# Mutating a nanobody against a DUF3168 protein

Target, a DUF3168 domain-containing protein from Holdemanella: MISESIYELLGQALDKKYDTYYLDQAPDDADCPYIQMYSIYDSPSQFKDCESGSFNLDVHVWHYRLDKRKEVANIMDDILRIAKQLKIEGHSVMCLCDGRRILVDNSTSTTYLHGVITLNFKYI

Starting nanobody: QVQLVESGGGLVQAGGSLRLSCAASGFTLSAKYSAWYRQAPGKEREWVAAIEIADGSTKYADSVKGRFTISRDNAKNTVYLQMNSLKPEDTAVYYCYVRGFTNKWGQGTQVTVSA

Backbone model:
């Protein structure tokens, strides 16, 4: 699947610069800031003898320091930049930002700053 | 290419010292949890020491506390293990480990401590 290749390449590229984890695989002792690669949601597009499609990918940024909004925003900018640079042999890939937000997360015993950037990938 | 390369192992007499180095290429080491592990012949690989990402806080296995020091040089993209007061029980292959999206291991460097 091209979408799975894009997911893996993005995760590997981010992992070169940031503490990055699969889906819900961040260790309990992960230090902040870190990136979490959420699951792919595909919008399948099928043509005869052609692999093309579109999918969204949410990429999450976590920080324990509520005063670090600018750092979280800068990381999300960098995620988009890295995503736009991805190359897959035999395919043309385009990436746009479909949305971003920064929220305060109280779902654990530690209050976190939580950035979410939604990337839209198109490929042919 | 993502790579970890250990060096600095060798043969040393008990009570001696060695400094191991783990040079990272293809990624930024300071963004990562890093650790040293070791494996003696016929035994399971065991954790030795770790250094955290941003604040550089360190943790050690009880068997090496007070004798070993982990450190990181961000400018050289290298993590170190200073091993002092070495004992024959410290004889092992020492491996560098970096946690992330893909877990990364070096090939190992042999440390041999003679009585």

The target site combined helical residues, including Glu8, Asp15 and Lys16, with loops at Tyr18–Tyr22 and around the acidic Asp29 and Asp31. The nanobody's CDR1 lay near Lys16 and Tyr18, CDR2 faced the acidic loop, and CDR3 reached from the helix to Asp29.

Numbering is sequential along each chain, not by an antibody scheme. Each nanobody variant was made from, and compared with, the best design so far, called the incumbent. All structures and binding effects were computed, and only experiments could confirm them.

## Ala31Pro

Ala31Pro increased predicted affinity and became the incumbent. In CDR1, alanine had rested against target Tyr18, whereas proline only grazed Lys17 and Asp19. These contacts did not explain the gain, though proline may have stiffened the loop.

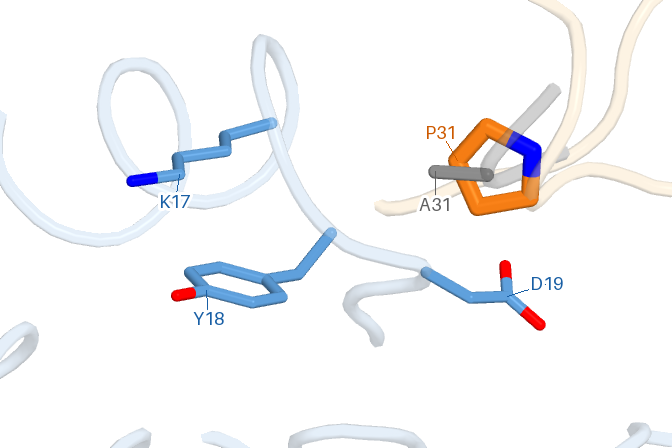
Ala31Pro near target Lys17, Tyr18 and Asp19, with the old side chain gray, the new orange and the target blue. The close-ups each come from a single predicted structure, whose polar contacts are dashed; only those that persist from model to model count as bonds in the text.

## Pro31Leu/Lys104Ser

Pro31Leu/Lys104Ser greatly underperformed in silico and was dropped. No reliable complex emerged. Serine could not keep Lys104's salt bridge to target Asp15, and leucine lacked proline's rigidity, so either mutation could have contributed.

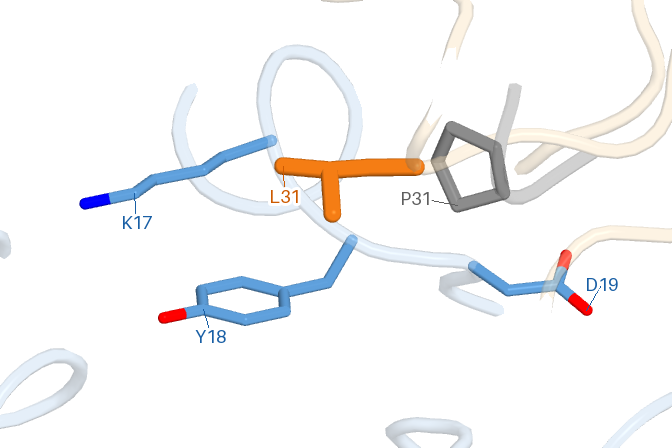
Pro31Leu near target Lys17, Tyr18 and Asp19.

## Glu52Lys/Ala54Arg

Glu52Lys/Ala54Arg was predicted to bind more tightly, and both mutations were kept. Glu52 had placed a negative charge beside target Asp29, where lysine now packed. Arg54 retained the backbone hydrogen bond to target Asp31 and added contact with Tyr64. Together they probably matched CDR2's charge better to the acidic loop.

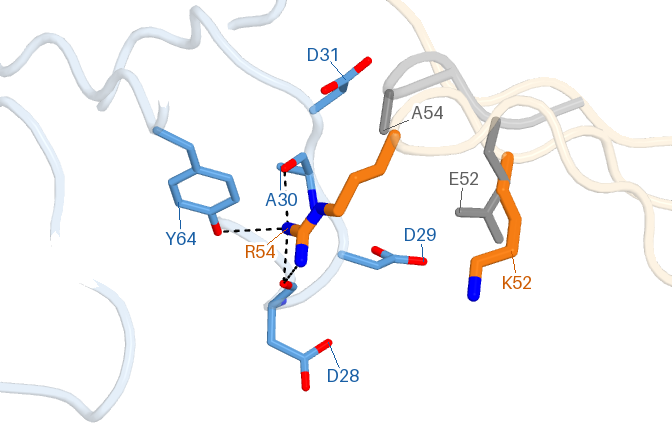
Glu52Lys/Ala54Arg with target Asp29, Asp31 and Tyr64.

## Lys52Arg/Ile53Gly

Lys52Arg/Ile53Gly outperformed the incumbent in silico and replaced it. Where lysine had leaned on target Asp29, arginine hydrogen-bonded to its backbone and packed against Asp31. Binder position 53 hardly contacted the target before or after. Nearby, binder Arg54 gained a salt bridge to target Glu71, and binder Asp55 a backbone hydrogen bond to Asp31, suggesting that the pair let CDR2 settle differently.

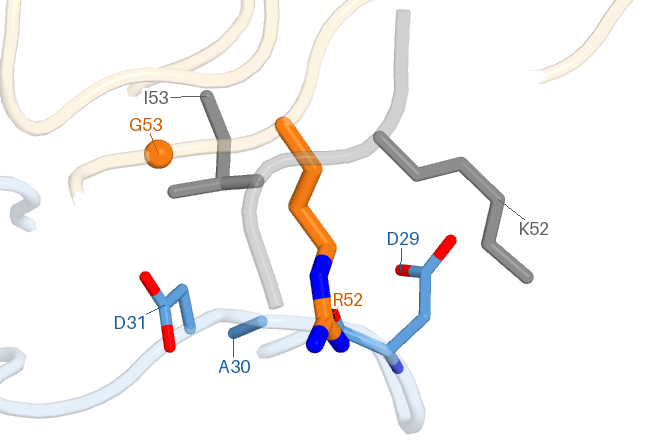
Lys52Arg/Ile53Gly beside target Asp29, Ala30 and Asp31.

## Phe27Trp/Gly100Val

Predicted affinity decreased sharply with Phe27Trp/Gly100Val, which was discarded. Its placement on the target was uncertain. Phe27 had lain against target Lys16, while Gly100 in CDR3 had skimmed target Asp15 and Asp19–Tyr21. Either position may have lacked room for more bulk.

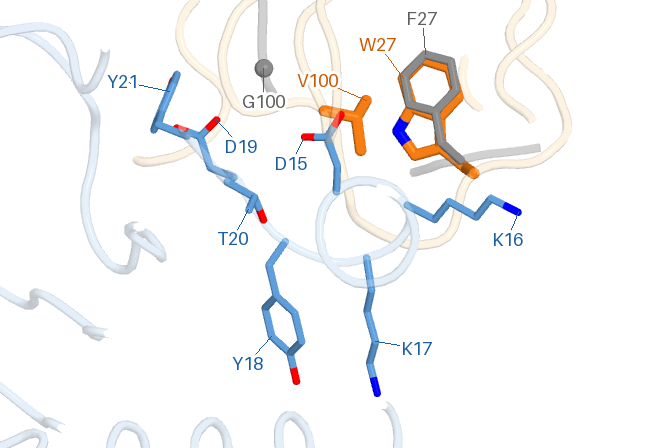
Phe27Trp/Gly100Val laid onto the incumbent's pose, with target Asp15 through Tyr21.

## Phe101Arg

Phe101Arg brought a large predicted loss and was rejected. The CDR3 phenyl ring had nestled among target Tyr7, Glu8, Gly11, Gln12, Asp15, Thr20, Tyr21, Tyr22 and Met37. Arginine formed a salt bridge with Glu8 and hydrogen bonds to Gly11 and Tyr22, but lost packing against Tyr7, Tyr21 and Met37. Binder Thr102 also lost its bonds to target Asp15. New polar contacts apparently could not replace a well-fitted hydrophobic ring.

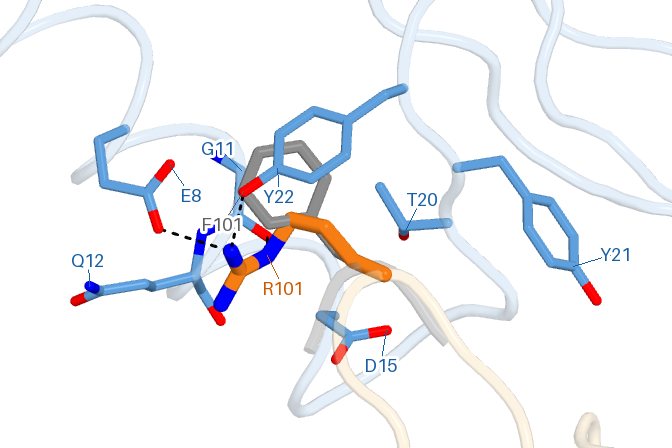
Phe101Arg among target Glu8, Gly11, Asp15 and Tyr22.

## Asp55Tyr

Asp55Tyr left predicted affinity essentially unchanged, so the incumbent stayed. Aspartate had packed against target Asp31 and bonded to it through the backbone, despite their like charges. Tyrosine only brushed target Asp31 and Arg65. Relief from repulsion may have offset the lost contacts.

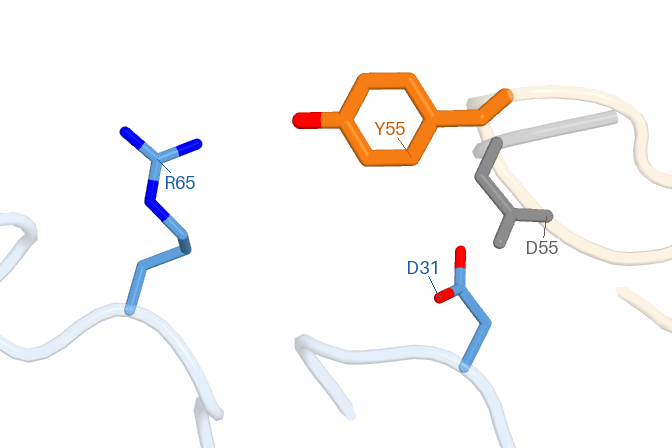
Asp55Tyr near target Asp31 and Arg65.

## Gly100Arg

Gly100Arg was predicted to bind far more weakly and was set aside. No dependable pose was found. Although target Asp15 and Asp19 offered complementary charge nearby, glycine's small size or backbone freedom probably mattered more.

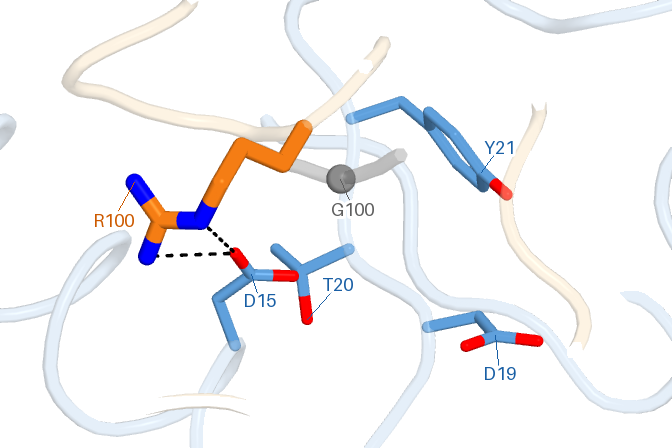
Gly100Arg with target Asp15, Asp19, Thr20 and Tyr21.

## Phe101Met/Lys104Arg

Phe101Met/Lys104Arg underperformed in silico and was not kept. Arg104 preserved the salt bridge to target Asp15, although binder Thr102 lost a hydrogen bond there. Methionine still reached target Tyr22 and Met37 but missed Tyr7, Glu8, Gln12 and Tyr21. Poorer filling of this pocket was a plausible cause, but neither mutation was tested alone.

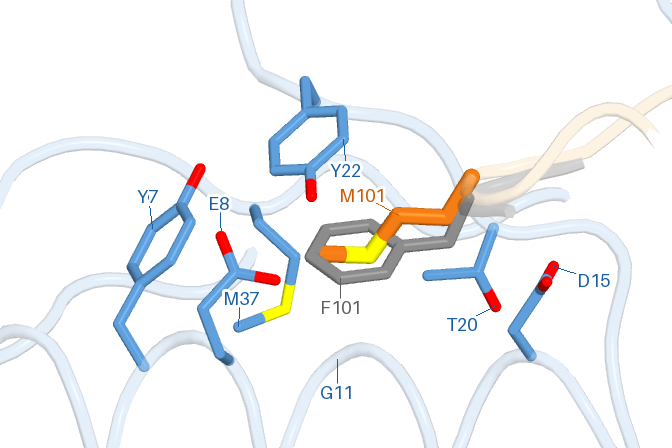
Phe101Met among target Tyr7, Glu8, Tyr22 and Met37.

## Thr102Tyr

Thr102Tyr roughly matched the incumbent in silico without displacing it. Threonine's hydrogen bonds to target Asp15 gave way to tyrosine's bonds to Glu8 and Gln12, plus packing against Gln12 and Tyr22. The exchange appeared to be even.

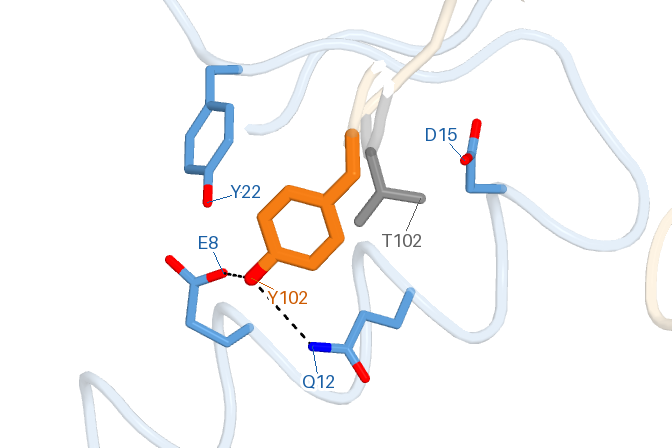
Thr102Tyr with target Glu8, Gln12, Asp15 and Tyr22.

## Asp55Gly

With Asp55Gly, predicted affinity held about level, and aspartate was retained. Glycine removed both the like charge and the backbone hydrogen bond at target Asp31, leaving only marginal contact. As with tyrosine, these effects may have cancelled.

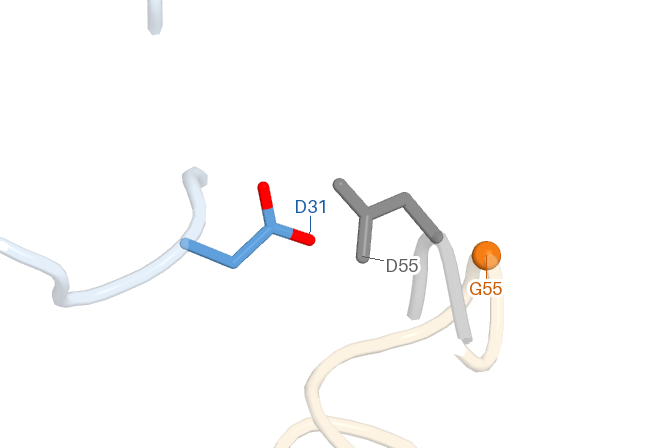
Asp55Gly beside target Asp31.

## Arg52Val

Arg52Val produced no clear predicted gain or loss, so arginine remained. Valine gave up the hydrogen bond to target Asp29 and the packing against Asp31, while binder Val2 and Lys32 picked up contacts with target Lys16 and Asp19, respectively. Positive charge at position 52 therefore seemed dispensable.

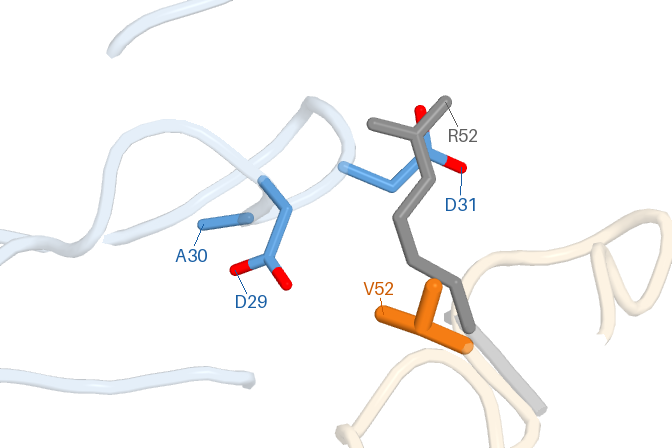
Arg52Val near target Asp29, Ala30 and Asp31.

## Arg99Tyr

Arg99Tyr decreased predicted affinity steeply and was dropped. This CDR3 arginine had formed a salt bridge with target Asp29, hydrogen-bonded to Tyr21 and lain against Tyr21 and Pro27. Tyrosine kept only the Tyr21 packing and added a bond to the target's Gln25 backbone. Arginine's combination of reach and charge probably suited this partly aromatic, partly acidic surface.

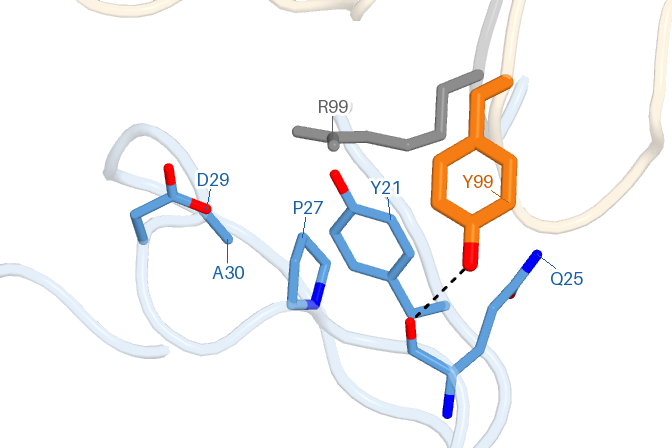
Arg99Tyr with target Tyr21, Gln25, Pro27 and Asp29.

## Gly100Ser/Lys104Tyr

Gly100Ser/Lys104Tyr underperformed by a wide margin in silico, leaving the incumbent in place. Both new residues hydrogen-bonded to target Asp15, but Lys104's salt bridge disappeared. Binder Arg99 and Thr102 also lost hydrogen bonds to target Tyr21 and Asp15, respectively, suggesting a broader disturbance of CDR3.

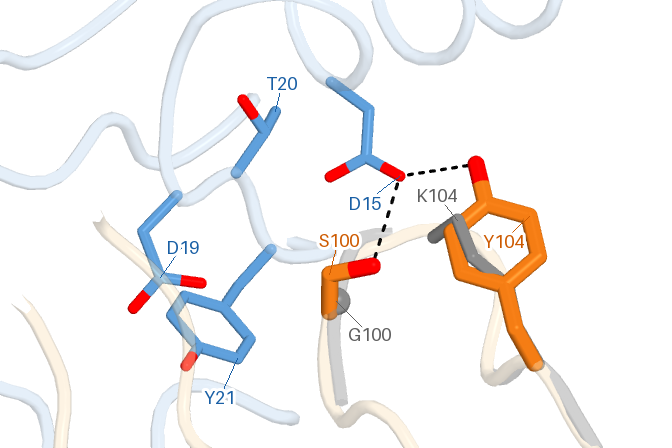
Gly100Ser/Lys104Tyr near target Asp15 and Asp19–Tyr21.

## Arg54Tyr/Phe101Tyr

Arg54Tyr/Phe101Tyr was predicted to bind more weakly and was not adopted. Tyr54 packed against target Asp31, Cys32, Pro33 and His63 but forfeited the Glu71 salt bridge. Tyr101 kept most of the ring's contacts, losing target Tyr7 while hydrogen-bonding to Glu8. The missing charge, the added hydroxyl in the pocket, or both may have been responsible.

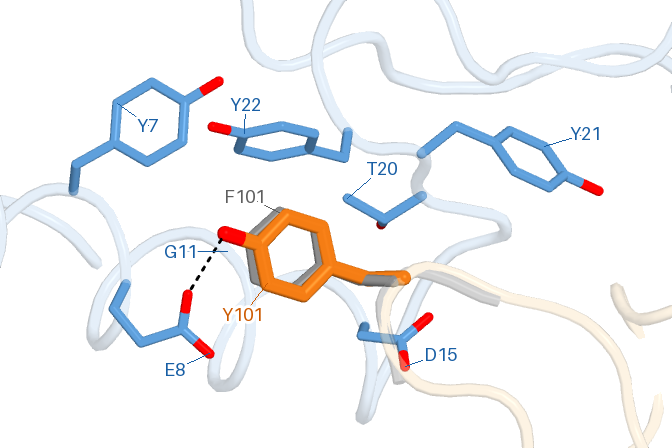
Phe101Tyr among target Tyr7, Glu8, Tyr21 and Tyr22.

## Arg54Pro/Gly100Ser

Arg54Pro/Gly100Ser gave a large predicted loss and was discarded. Proline lay against target Asp31 but lost arginine's backbone hydrogen bond there and its salt bridge to Glu71, consistent with having neither an amide hydrogen nor a charge. Ser100 bonded to target Asp15, while binder Thr102 ceased to. Both serine-100 variants fared poorly, though neither isolated that mutation.

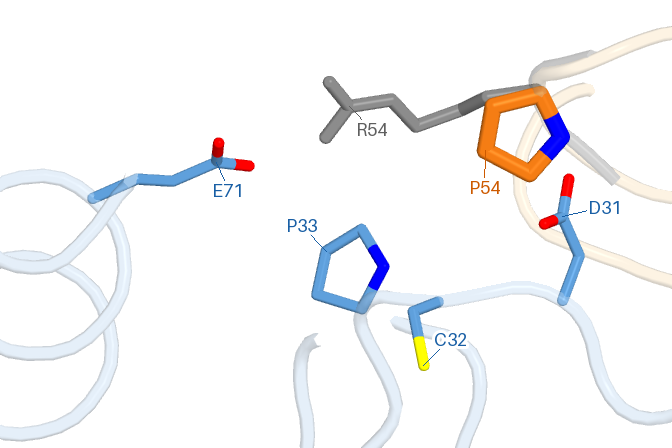
Arg54Pro with target Asp31, Cys32, Pro33 and Glu71.

## The final design and the target's preferences

The best design, Ala31Pro/Glu52Arg/Ile53Gly/Ala54Arg, was predicted to bind far more tightly than the start, with a confidently modelled interface.

Final sequence: QVQLVESGGGLVQAGGSLRLSCAASGFTLSPKYSAWYRQAPGKEREWVAAIRGRDGSTKYADSVKGRFTISRDNAKNTVYLQMNSLKPEDTAVYYCYVRGFTNKWGQGTQVTVSA

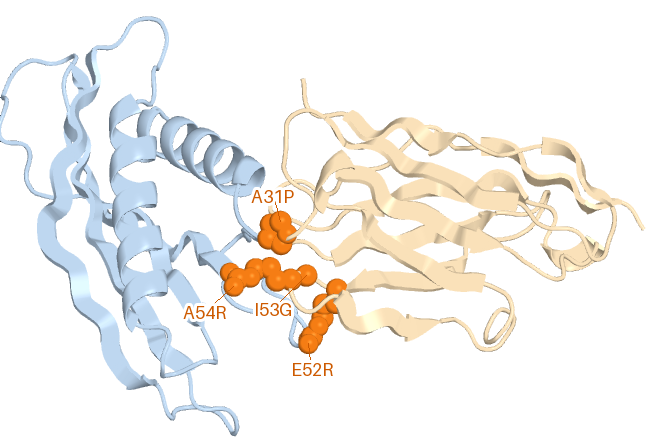
The final complex, with the target pale blue, the binder pale orange and side chains that differ from the start as orange spheres.

The predictions favored an interface anchored by CDR3: arginine at 99 spanning target Tyr21 and Asp29, glycine at 100, and phenylalanine at 101 filling the pocket beside the helix. Binder Lys32 and Lys104 paired with target Asp15, although their contributions were never isolated. They also favored proline at binder position 31 and a more positive CDR2, with Gly53 and Arg54, facing the target's acidic loop and Glu71.

Binder positions 55 and 102 tolerated the replacements tried, and 52 accepted valine in place of arginine. The changes to avoid, by these predictions, were adding a side chain at 100, replacing Arg99 or Phe101 and, less certainly, removing the positive charge at 54 or 104, even when the replacement offered new contacts.